# Editing a minibinder against a GntR family regulator

The target is a DNA-binding transcriptional regulator of the GntR family from Lachnospiraceae.

Target sequence: MIEFPTEIVEMYKELKPAHKRVYRIIRDSIFLGKIKSNEKFTEEAISTALGCSRTPVRSALLKLQSEGLLRHMTKTNIGYQEYSNKDKNDLLELDIFLEGKAVELVAAKGLKEEEFNMLNEVNQMLFDHQTLEESVISEYDVRDLHMQFHLLIAKYSGNKFLYKEIVSLRTMMRSFTSLKARDNDHRNNFKSVIAPLHQELLTAIKEGDSEKASIIMRYEISKAKDVYLSV

Starting binder sequence: MSKKEQIVELLKELRQLVKELDKKDTPETRKKINEVIDKLGEVIDDVDSIDLENMAFLLKMFFKEGRPPKAFALLIEETFKVLDEEDN

All structures and binding outcomes here come from computational prediction, and none has been measured experimentally.

## 1. L75I and E78Q

Both edits lie in the binder's fourth helix, where L75 and E78 rest against target M118 and E78 also hydrogen-bonds to target Y156. Predicted affinity is higher, and this variant becomes the current lead. I75 and Q78 stay on M118, although the hydrogen bond is lost. Removing a charge beside a methionine may help, but neither edit can be credited alone.

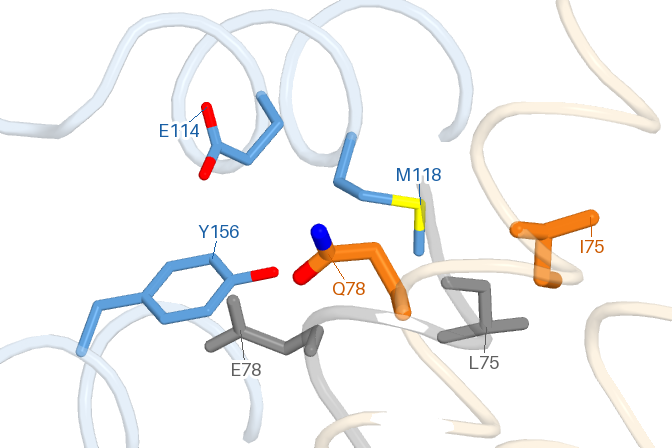
The binder's L75I and E78Q edits near target E114, M118 and Y156, with old side chains in gray, new ones in orange and target residues in blue. Each close-up shows one of several predicted models, with close polar atoms joined by dashes; the description keeps to bonds found in a majority of the models.

## 2. F62D

F62, in the binder's third helix, lies against target E121 and M125. With aspartate there, computed binding goes down sharply. D62 finds no stable partner, the binder shifts, and its L58, M61 and E65 each lose a contact. A carboxylate is probably unwelcome between an acid and a nonpolar methionine.

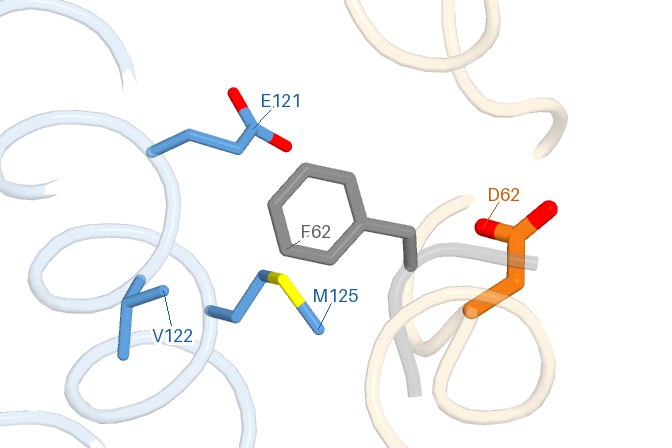
F62D, shown with target E121, V122 and M125.

## 3. M61H

Next door on the binder, M61 touches target M125, I137 and D141. The predicted effect of histidine is negative, so methionine stays. H61 reaches the same residues, and the contacts alone do not explain the loss. A rigid, polar ring may fit this partly greasy site less well than a flexible chain.

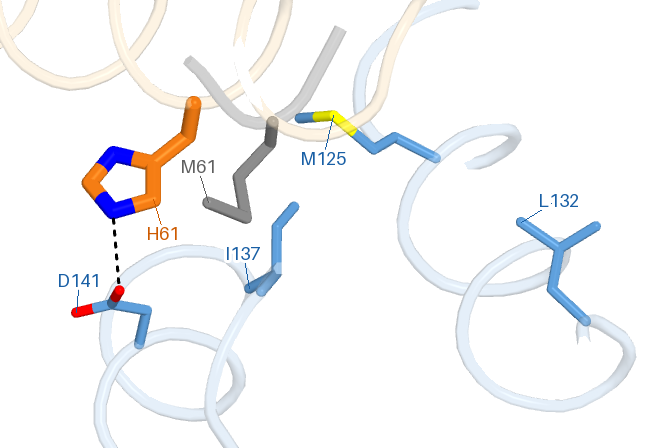
M61H among target M125, L132, I137 and D141.

## 4. E65Q

Binder E65, late in the third helix, leans on target M125. Swapping its acid for an amide leaves predicted affinity essentially unchanged, and the edit is not kept. Q65 adds a hydrogen bond to the M125 backbone and a contact with I137, but these apparently offer little net gain.

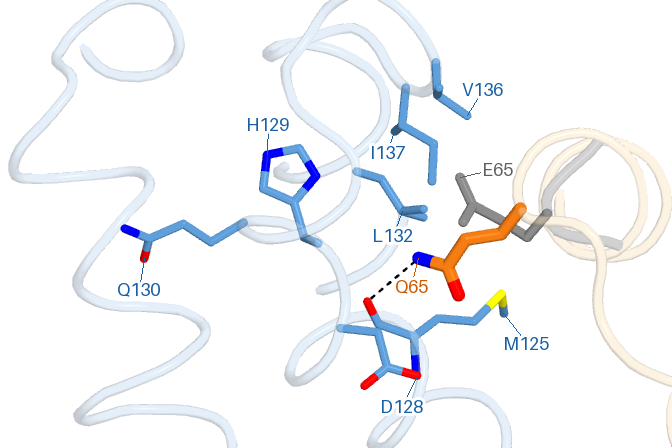
E65Q beside target M125, D128, H129 and I137.

## 5. F62A

This edit trims binder F62, which sits on target E121 and M125, to a methyl group. The modelled interface improves, and the variant takes over as the current lead. A62 only grazes M125, while binder M55 now meets target M118 and binder L58 meets target V122. The small side chain may let the helix settle more closely. It also suggests that aspartate suffered from its charge rather than from the missing ring.

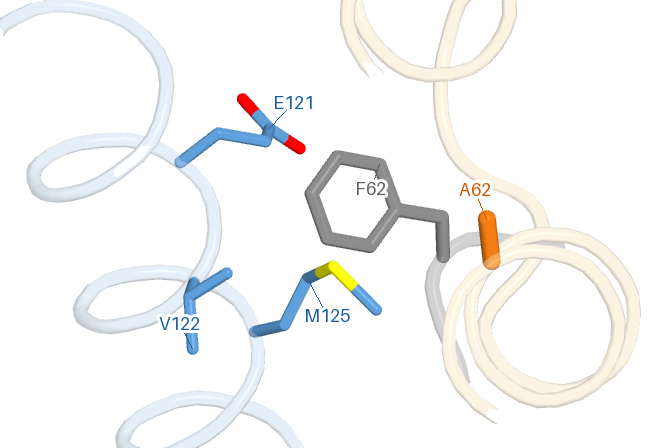
F62A, shown with target E121, V122 and M125.

## 6. E85F

Near the binder's C-terminus, E85 forms a salt bridge with target K155. Computed binding goes down with phenylalanine, and the current lead stands. F85 hardly reaches the lysine, so the edit seems to give up a charge pair without gaining useful packing.

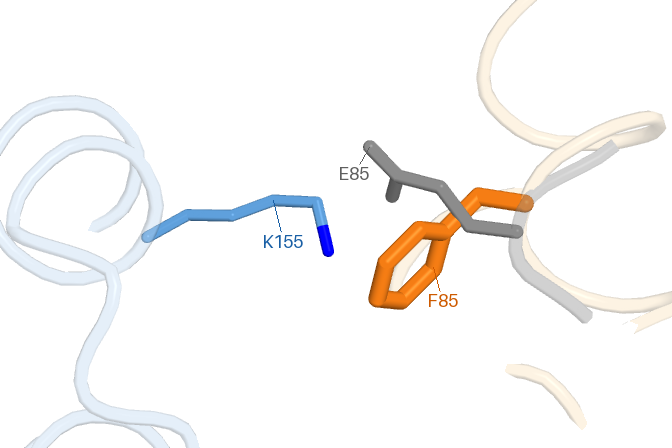
E85F opposite target K155.

## 7. M55A and M61H

In the current lead, M55 of the third helix contacts target M118, and M61 contacts target L145. Changing both lowers predicted affinity, and the pair is dropped. A55 loses hold of the target. H61 touches M125, H129, I137 and L145, but binder K64 loses its salt bridge to target D141. Histidine was already unfavorable alone, so the cost of shortening M55 remains uncertain.

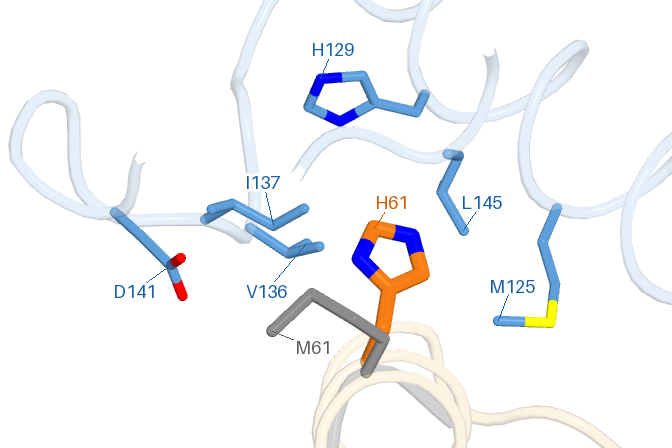
M61H with target M125, H129, I137, D141 and L145.

## 8. E65M

Binder E65 now lies against target M125, H129 and L132. The predicted effect of methionine is positive, making this variant the current lead. M65 spreads across M125, D128, H129, V136 and I137, and binder M61 regains contact with target M125. Since glutamine made no clear difference, the benefit probably comes from nonpolar packing more than from simply removing the charge.

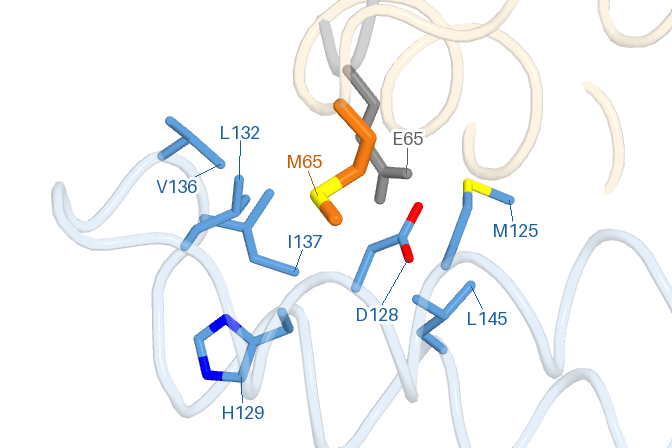
E65M amid target M125, D128, H129, L132, V136 and I137.

## 9. I75Y

I75, on the binder's fourth helix, touches target M118. With tyrosine, computed binding holds about level, and isoleucine is retained. Y75 keeps M118, extends to M125 and hydrogen-bonds to E121, while binder L74 trades target E114 for E121. There seems to be room for a ring, but no clear reward for it.

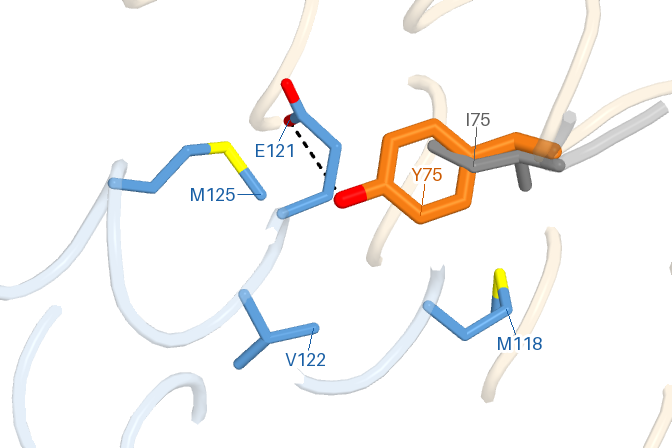
I75Y near target M118, E121, V122 and M125.

## 10. I44D and Q78W

I44, in the binder's second helix, just brushes target R24, while Q78 rests on target E114 and M118. The modelled interface deteriorates, and neither edit is carried forward. D44 meets P17 and forms a salt bridge with K20, and W78 lies on M118, K155 and Y156. However, binder D45 loses its contacts with target Y12 and R24. That may outweigh the gains, though either edit could be responsible.

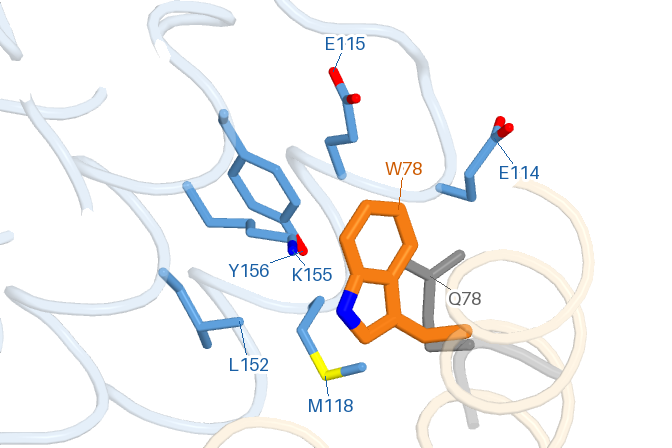
Q78W with target E114, M118, L152, K155 and Y156.

## 11. D46F and M61I

D46, in the binder's second helix, touches target L15 and holds target K20 through both a salt bridge and a backbone hydrogen bond. Binder M61 sits on target M125, D141 and L145. Together the edits have a neutral predicted effect, leaving the current lead in place. F46 gives up only the salt bridge, while I61 keeps methionine's partners and adds I137. Both may be tolerated, or their effects may cancel.

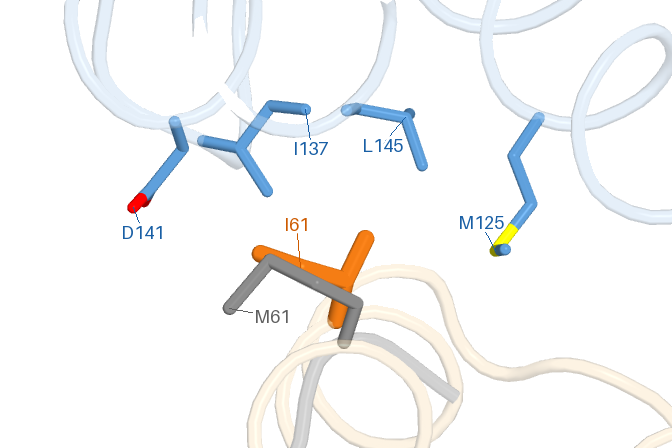
M61I among target M125, I137, D141 and L145.

## 12. D46N

Here binder D46, with its contacts to target L15 and K20, is changed alone to the corresponding amide. Predicted affinity scarcely moves, and aspartate stays. Like phenylalanine, N46 preserves the L15 contact and the backbone hydrogen bond without the salt bridge. That charge pair therefore appears to contribute little.

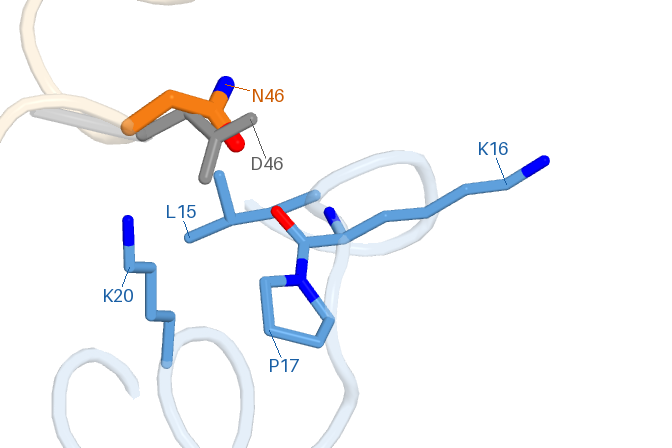
D46N beside target L15, K16, P17 and K20.

## 13. M61F

Phenylalanine replaces binder M61 against target M125, D141 and L145. Computed binding goes down, so the edit is set aside. F61 adds I137 and V142 to those contacts, yet farther off, binder D45 lets go of target Y12 and R24. Taken with the histidine variants, this suggests that a ring here disturbs the binder's seating even as it touches more of the target.

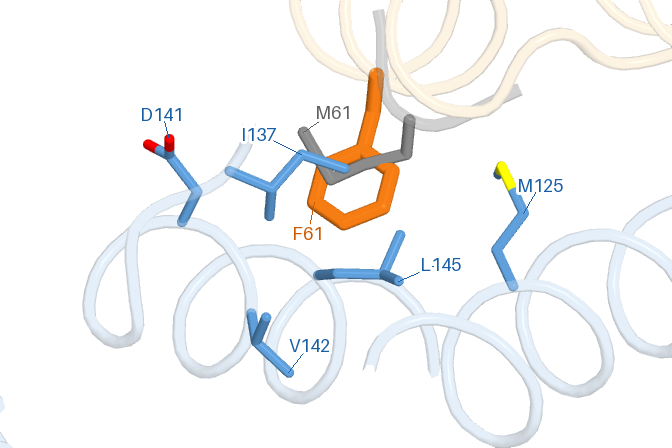
M61F with target M125, I137, D141, V142 and L145.

## 14. E53K

E53, early in the binder's third helix, forms salt bridges with target R24 and R27. Reversing its charge has a negative predicted effect, and glutamate is kept. K53 loses those bridges and sits close to target K63, while binder D45 again parts from target Y12 and R24. Lost attraction and added repulsion at this basic patch are the likely causes.

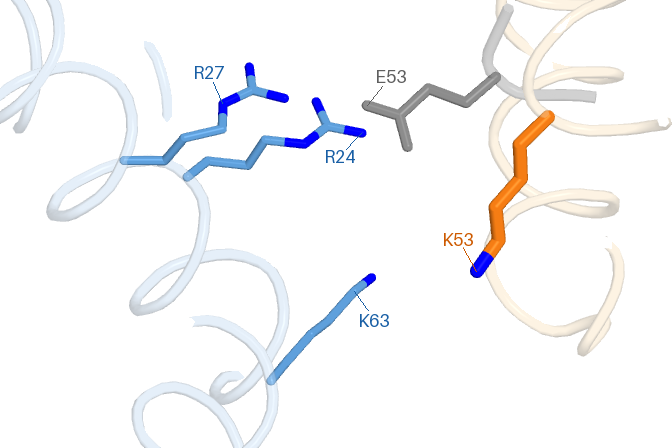
E53K facing target R24, R27 and K63.

## 15. F57T and M65K

In the middle of the binder's third helix, F57 covers target D141, D144, L145 and Q148. Binder M65 spans target M125, D128, H129, V136 and I137. Predicted affinity is lower for this variant, and the current lead is unchanged. T57 makes only glancing contact with D144. K65 hydrogen-bonds to the backbone of M125 and D128 but leaves H129, V136 and I137. Both edits shed packing, so either could account for the decline.

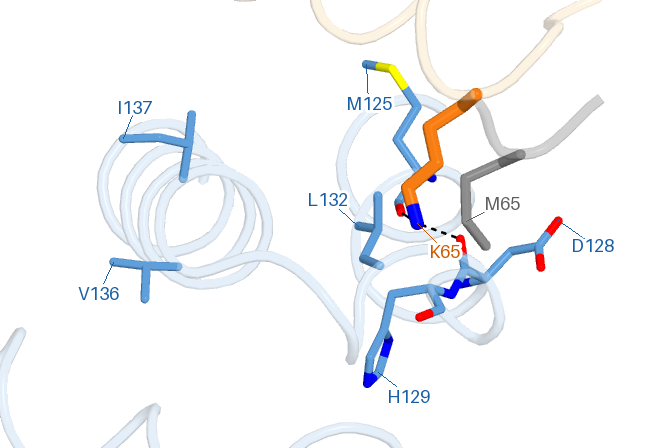
M65K near target M125, D128, H129, V136 and I137.

## 16. F57M and K64E

Binder F57, lying across target D141, D144, L145 and Q148, is changed along with binder K64, which touches target I137 and pairs with D141. The modelled interface deteriorates, and both original residues stay. M57 keeps D144 and Q148 and picks up Y140, but loses D141 and L145. E64 has no lasting contact, plausibly because D141 repels it. The individual costs cannot be separated.

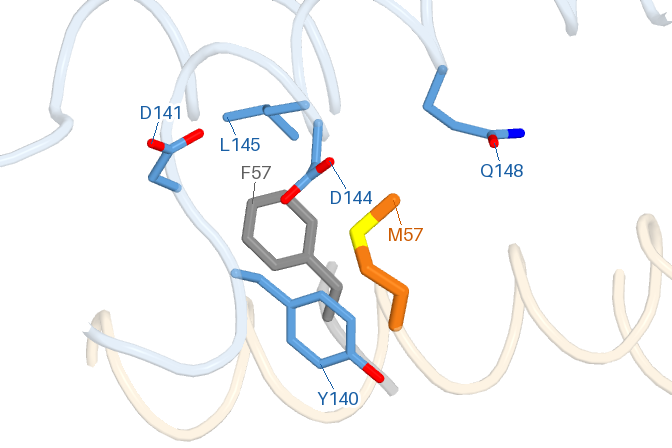
F57M with target Y140, D141, D144, L145 and Q148.

## 17. R67H

R67, in the loop between the binder's third and fourth helices, forms salt bridges with target E121 and D128 and touches M125. Histidine leaves computed binding much the same and is not adopted. H67 hydrogen-bonds to both acids and lies against Q124 and M125, which may compensate for the lost charge pairs.

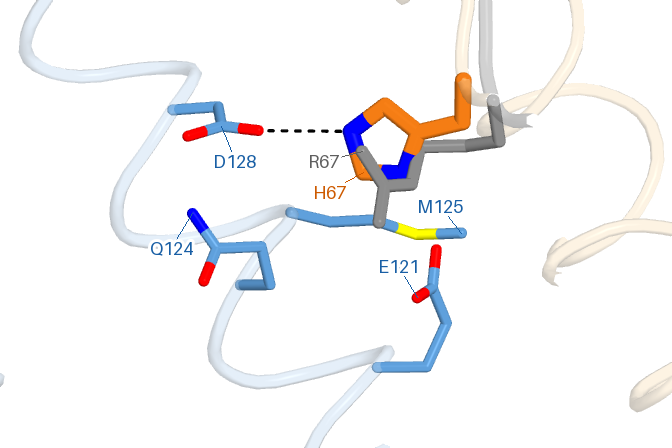
R67H beside target E121, Q124, M125 and D128.

## The final design

The best design overall is variant 8, carrying F62A, E65M, L75I and E78Q. Its predicted binding is far better than that of the starting binder, and its interface is modelled with confidence.

Final binder sequence: MSKKEQIVELLKELRQLVKELDKKDTPETRKKINEVIDKLGEVIDDVDSIDLENMAFLLKMAFKMGRPPKAFALIIEQTFKVLDEEDN

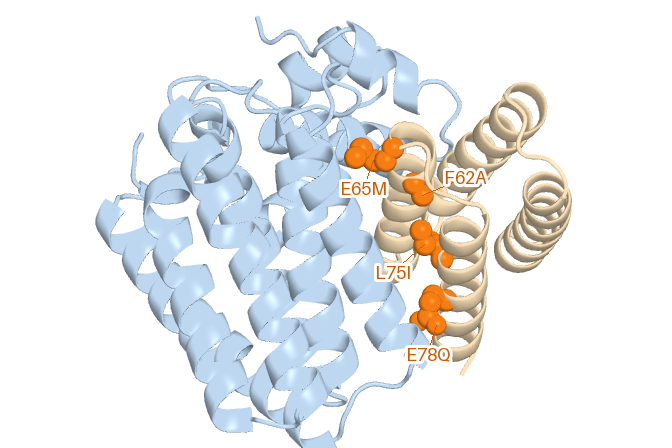
The whole final complex, with the target in pale blue, the binder in pale orange and side chains that differ from the start as orange spheres.

## What this target wants

The predictions favor nonpolar packing along the binder's third helix, with size matched to each site. They prefer alanine at 62, near target E121 and M125, and methionine at 65, reaching target V136 and I137. Position 61 suits methionine and perhaps isoleucine. F57 and L58 cover the surface around target Q148, and F57 looks worth keeping, although it was only changed alongside other edits. On the fourth helix, I75 and Q78 are favored as a pair against target M118.

Around this core, the predictions favor complementary charges: binder E53 against target R24 and R27, binder E85 against target K155 and, less certainly, binder K64 against target D141. Binder D45 loses its hold on target R24 in several variants with lower predicted affinity, so that contact may be worth preserving. Positions 46, 67 and 75 are more forgiving of the substitutions tried.

The predictions argue most strongly against an acid at 62, and also against rings at 61, a positive charge at 53 and trading the salt bridge at 85 for an aromatic side chain. Extra contacts alone are a poor guide, since several variants gain them with no rise in computed binding.